Scientist: A tyrosine ring sits amid the helical binding site on our target, the Bacillus RNA polymerase sigma-35 factor, or possibly one domain of it. The binder is a nanobody.

Target sequence: MAIDYVSPTLNQYKALIRKEANLYGDIRIAAVCGDYMKARDLKQEKKLMEVRIRIIEAAFVLKNKNKKEKTTA

Starting nanobody: QVQLVETGGGLVQPGGSLRLSCTASGFTFSVYFMNWVRQAPGKGLEWLSLIFLFGNTTSYADSVKGRFTISRDNAKNTLYLQMNSLQPDDTAVYFCARGDDFDRLKDIDVFDHWGQGTQVTVSS

Predicted starting complex, target first:
Amino acid sequence: MAIDYVSPTLNQYKALIRKEANLYGDIRIAAVCGDYMKARDLKQEKKLMEVRIRIIEAAFVLKNKNKKEKTTA
Amino acid sequence: QVQLVETGGGLVQPGGSLRLSCTASGFTFSVYFMNWVRQAPGKGLEWLSLIFLFGNTTSYADSVKGRFTISRDNAKNTLYLQMNSLQPDDTAVYFCARGDDFDRLKDIDVFDHWGQGTQVTVSS
């Protein structure tokens, strides 16, 4: 249910990437069909996904810096 | 079948620029880390750059930082490398490579699919 933004998994990251990409398509479909309330709600959901994605990417960058330090012994 | 095809290589004068493309097929491009790697004549493979799935987070080898820019267009299944201020030492075959191991993001030994490479030659 809740994403662990401190120790995210690759599968959680991929899932958010897929959801964000699908929302882009869904927003365009809703707008073309004239369902502007749905398009607005989906745009807000997409903004939240983008925030989650950037937080996870930052966690992965930090984790990879720590692994570099371990392997340079 | 997974396929990566590099294009855009060629001959350029020192100080010049080139833009390489890598077109992906046979897999969901958007959910993989992508890398550029080069091999200069008579030398081993050199990792150059990495881009994350969303395309906002990138990393570069010190040798190319500030001169090369990695980018991706997930809608077109295409990876790019913009190379500026090219010098003779940049002469190499350039490969795109797919990664899926976030513990070993820059480790060329774990990249599971590679393109055939494109030749870049920087010469007067």

Colleague: That ring is target Y13, numbering sequentially along each chain rather than by an antibody scheme. Around it lie the target's hydrophobic L10, I17 and F60 and charged K14 and E57. Every structure and binding effect we discuss comes from a prediction model, not a laboratory test.

Scientist: The first trial is D103Y, in CDR3. Does it make the nanobody stickier?

Colleague: No, it is predicted to be about equally sticky. The aspartate forms a salt bridge with target K67, while the tyrosine stays against that lysine and makes a backbone hydrogen bond instead. The trade looks even, and the starting design stays.

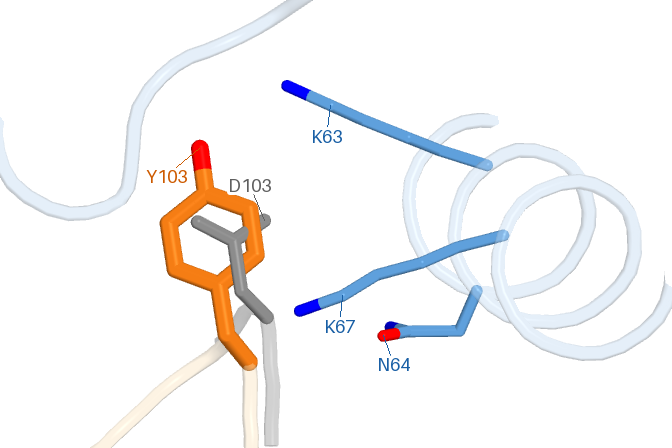
D103Y near target K63, N64 and K67, with the old side chain gray, the new one orange and target residues blue. These views use one predicted model apiece and draw its polar contacts as dashes; the text follows the consensus of the predictions, so the two can differ.

Scientist: How should N56R/F102P rank against the starting design?

Colleague: Far above it in predicted binding, so both mutations are carried forward. In CDR3, proline keeps the phenylalanine's contacts with target L10 and F60, leaves K63 and gains a backbone hydrogen bond to N64. In CDR2, an asparagine that only grazes target R54 and E57 becomes an arginine near R54, an unpromising pairing of positive charges.

Elsewhere, binder L45 and W47 reach the target's tail, and binder D103 loses its salt bridge. Proline may steady the loop, but neither mutation can take the credit alone.

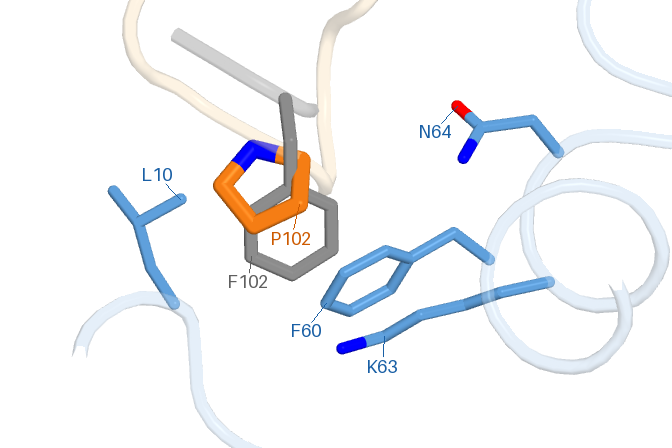
F102P with target L10, F60, K63 and N64.

Scientist: Would F52Y, in CDR2, strengthen the grip?

Colleague: Yes, it strengthens predicted binding and gives the best design so far. Both rings rest against target Y13, E57, F60 and V61. The added hydroxyl may suit this partly polar patch, but no new hydrogen bond appears, so the contacts don't explain the gain.

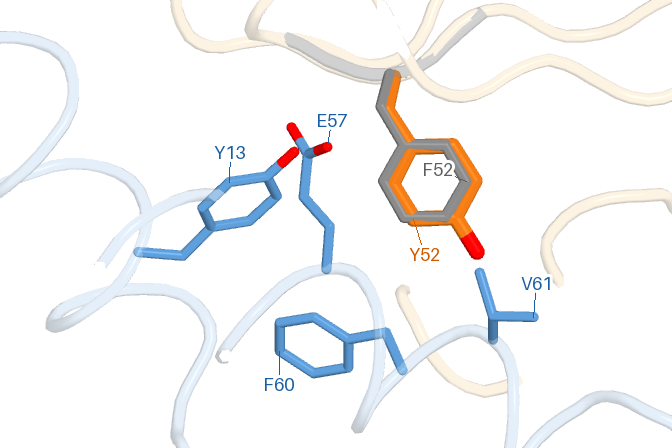
F52Y with target Y13, E57, F60 and V61.

Scientist: How would you describe the impact of Y52I?

Colleague: Strongly negative, the model predicts. Tyrosine spans the patch around target Y13 and F60, whereas with isoleucine the nanobody cannot be placed reliably. A shorter, branched side chain probably cannot substitute for the broad ring.

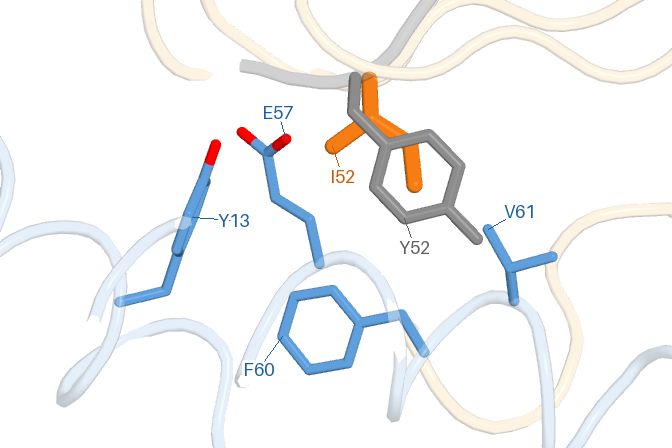
Y52I with target Y13, E57, F60 and V61.

Scientist: Does binding survive D100N, in CDR3, intact?

Colleague: Yes, it is expected to stay about the same. The salt bridge to target K14 becomes a hydrogen bond, and binder V31 gains a backbone hydrogen bond to that lysine. A neutral polar partner seems sufficient, but with no gain, D100 stays.

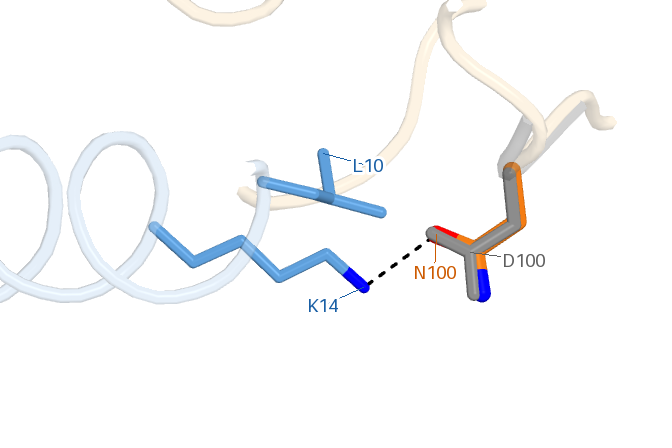
D100N with target L10 and K14.

Scientist: Does F54S, in CDR2, make the binder stickier?

Colleague: Yes, stickier by prediction, and this becomes the best design so far. Phenylalanine lies against target I17, E20, E50 and I53. Serine gives those up and hydrogen bonds to target E57 through both side chain and backbone, while binder T57 settles against the same glutamate. A small hydrogen bond donor plausibly suits this acidic area better than a greasy ring.

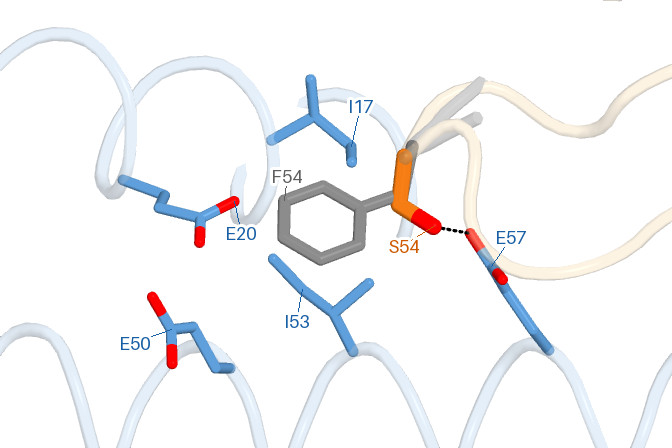
F54S with target I17, E20, E50, I53 and E57.

Scientist: Where does Y52V rank against that design?

Colleague: Far below it, as modelled. Valine touches only target E57, losing Y13, F60 and V61, and binder T57 lets go of E57. New contacts, including binder F33 against target F60 and a salt bridge from binder R56 to target E20, apparently cannot make up for the ring.

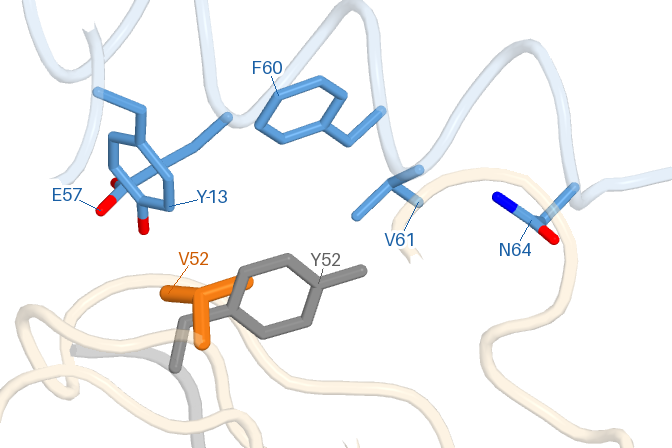
Y52V with target Y13, E57, F60, V61 and N64.

Scientist: Would Y52H/P102K tighten the hold?

Colleague: No, the predicted grip is much weaker, and no dependable bound arrangement emerges. Binder Y52 and P102 both meet target F60, so a smaller polar ring and a charged chain may fit that hydrophobic surface poorly. This trial cannot divide the blame.

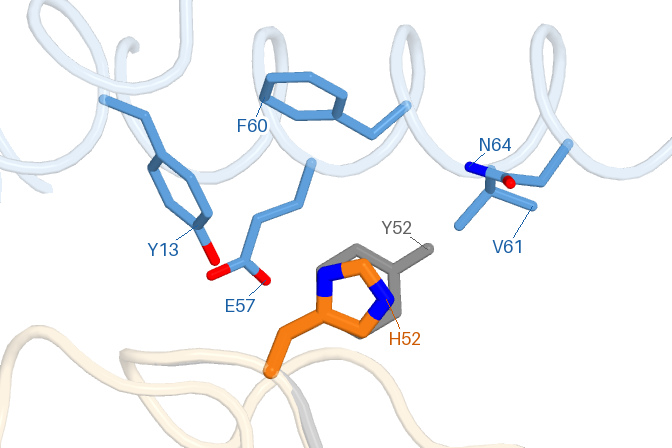
Y52H, laid onto the earlier design's pose, with target Y13, E57, F60, V61 and N64.

Scientist: What is the impact of L53R, in CDR2?

Colleague: Very negative, according to the prediction. Leucine nestles against target Y13, K14 and I17, with a backbone hydrogen bond to Y13. The arginine variant has no trustworthy placement, so I can only infer that a positive charge is unwelcome on a hydrophobic patch beside K14.

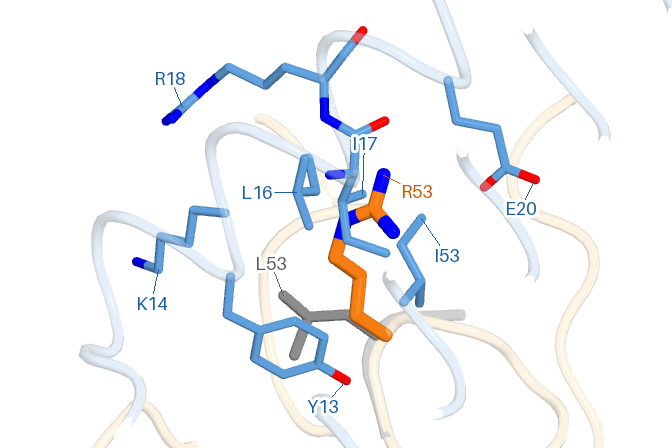
L53R, laid onto the earlier design's pose, with target Y13, K14, I17 and their neighbours.

Scientist: Does binding come through P102V intact?

Colleague: Yes, computed binding is about level. Valine loses target L10 but keeps F60 and the backbone hydrogen bond to N64, while binder L45 and I108 pick up contacts with the target's tail. Proline's ring therefore seems dispensable, though P102 is retained.

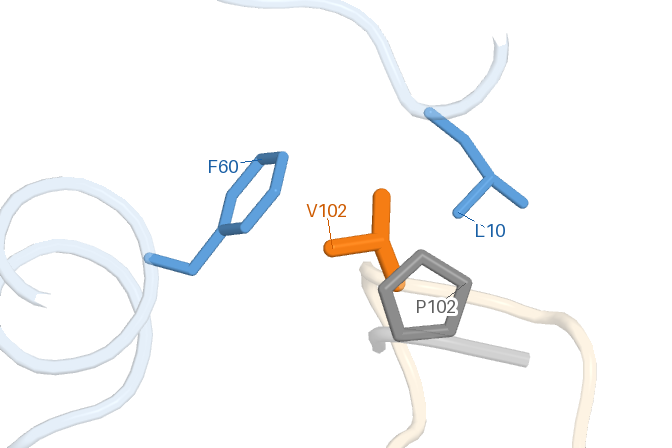
P102V with target L10 and F60.

Scientist: Is the nanobody stickier with V31L, in CDR1?

Colleague: No, about equally sticky in the model. Leucine keeps valine's contacts with target K14 and R18 and reaches I17, but binder L53 loses touch with K14. Those changes may cancel, and V31 stays.

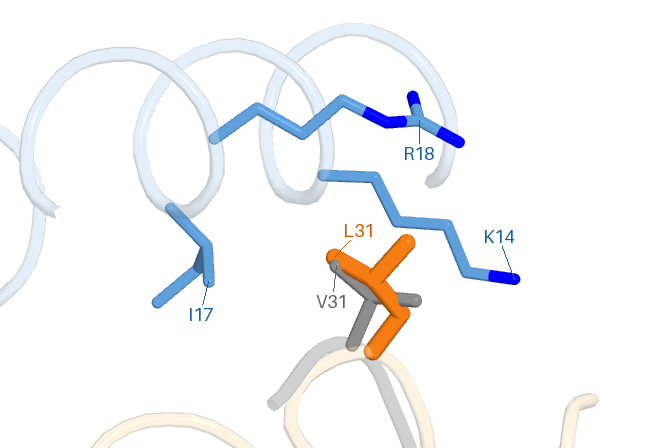
V31L with target K14, I17 and R18.

Scientist: How should Y52W/L53Y rank against the best design so far?

Colleague: Far below it in predicted binding. Tryptophan meets the same target residues as Y52, and the new tyrosine keeps leucine's partners and adds target L10, so their own contacts don't explain the drop. However, binder V31, T57 and L105 no longer rest against target R18, E57 and N64, respectively. The extra bulk may displace them, though either mutation could be responsible.

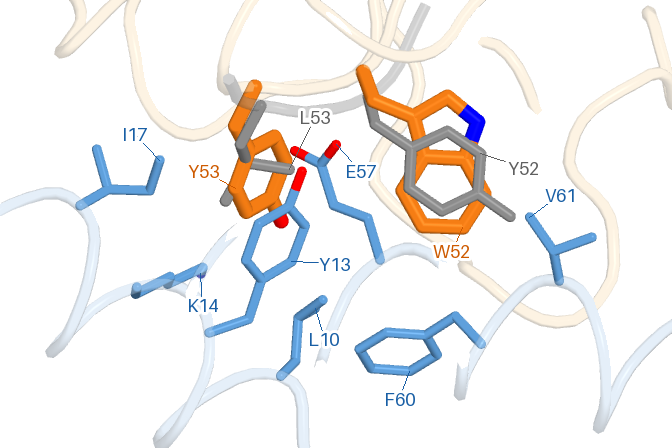
Y52W/L53Y with target L10, Y13, K14, I17, E57, F60 and V61.

Scientist: Would D100F strengthen the grip?

Colleague: No, it weakens the modelled grip. The salt bridge to target K14 disappears, and the ring merely brushes L10. Binder R56 gains a salt bridge to target E20 and binder D103 leans on target K67, but that seems insufficient compensation.

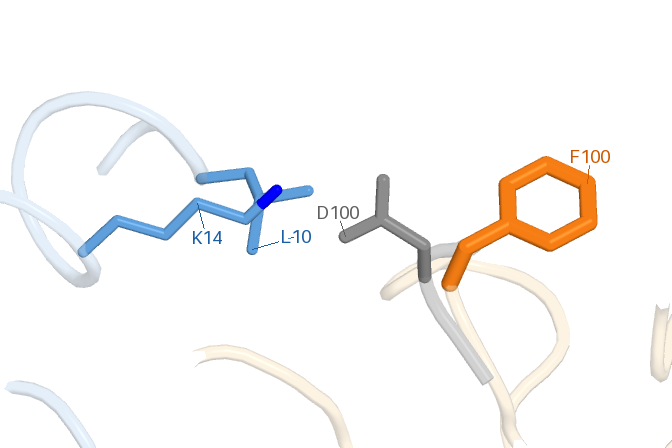
D100F with target L10 and K14.

Scientist: And how would you describe the effect of D100W?

Colleague: Sharply negative, by prediction. Where aspartate pairs with target K14, tryptophan leaves the model without a convincing complex. As with phenylalanine, a bulky ring seems ill suited to this polar spot.

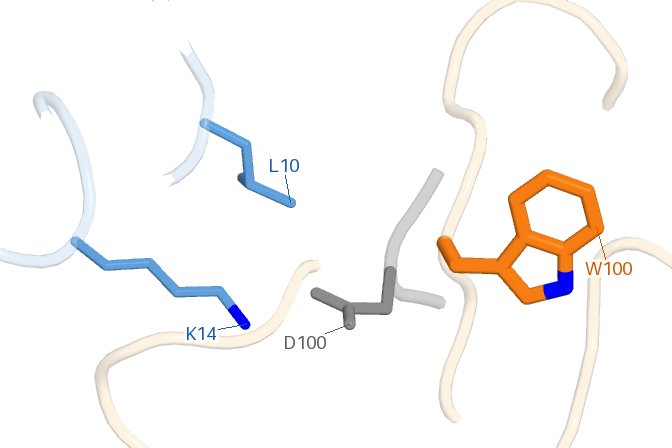
D100W, laid onto the earlier design's pose, with target L10 and K14.

Scientist: Does binding survive Y52N/D103H?

Colleague: No, it is predicted to weaken greatly, and the binding geometry becomes uncertain. The mutations remove the ring lying against target Y13 and F60, and an aspartate that in this design forms salt bridges with target K63 and K67. The other trials make me suspect position 52, but this one doesn't isolate it.

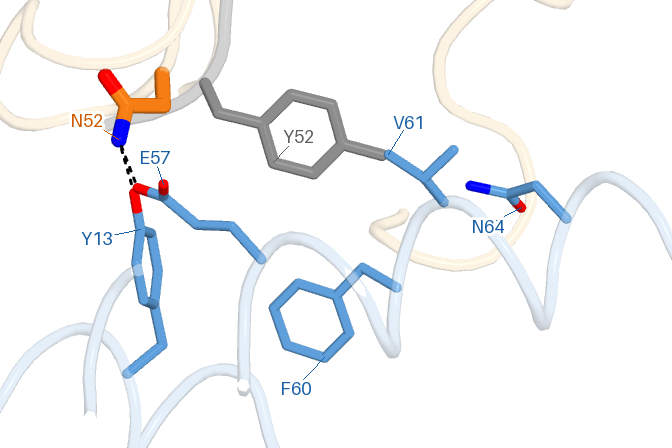
Y52N with target Y13, E57, F60, V61 and N64.

Scientist: Does V31W make the binder any stickier?

Colleague: No, expect about the same stickiness. Like valine, tryptophan lies against target K14 and R18, and it hydrogen bonds to the backbone of K14. Binder L53 loses its contact with that lysine and D100 its salt bridge, perhaps offsetting any benefit. V31 stays.

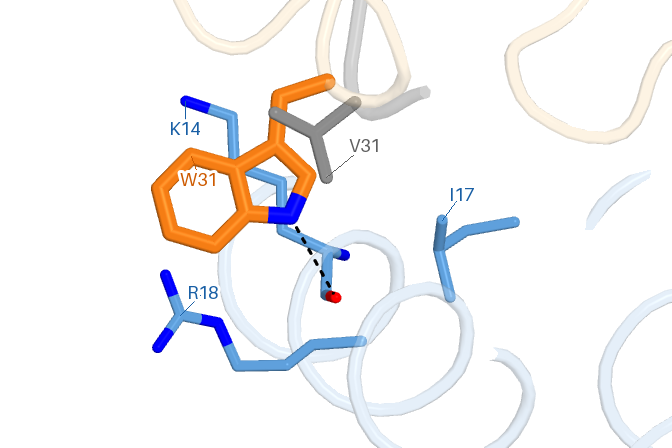
V31W with target K14, I17 and R18.

Scientist: Which design is best overall?

Colleague: The one carrying F52Y/F54S/N56R/F102P, which is predicted to bind far better than the start and has a confidently modelled interface.

Final nanobody: QVQLVETGGGLVQPGGSLRLSCTASGFTFSVYFMNWVRQAPGKGLEWLSLIYLSGRTTSYADSVKGRFTISRDNAKNTLYLQMNSLQPDDTAVYFCARGDDPDRLKDIDVFDHWGQGTQVTVSS

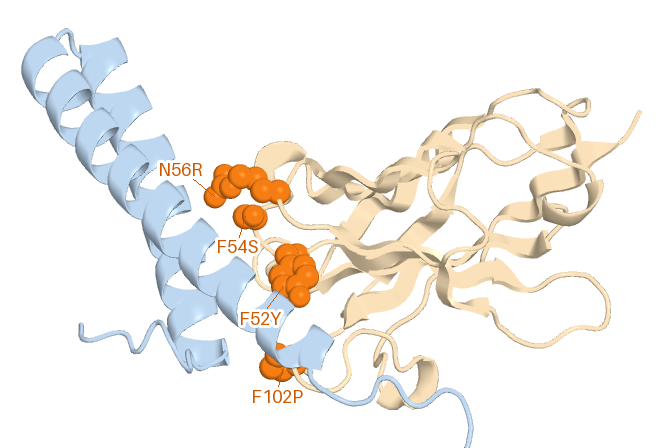
The final complex, with the target pale blue, the binder pale orange and side chains that differ from the start as orange spheres.

Scientist: So what does this target want from a binder?

Colleague: The predictions favor a hydrophobic centre with polar partners around it. In CDR2, that means tyrosine at 52 against target Y13, E57, F60 and V61, leucine at 53 against Y13, K14 and I17, and small hydroxyl side chains at 54 and 57 bonding to target E57. In CDR3, they favor aspartate or asparagine at 100 facing target K14, and accept proline or valine at 102 beside target F60 and N64.

Binder position 31 tolerates larger hydrophobic residues, 103 accepts tyrosine in the starting design, and the separate value of R56 is unknown. The predictions argue against branched aliphatic residues at 52, arginine at 53, enlarging 52 and 53 together, and aromatic bulk at 100.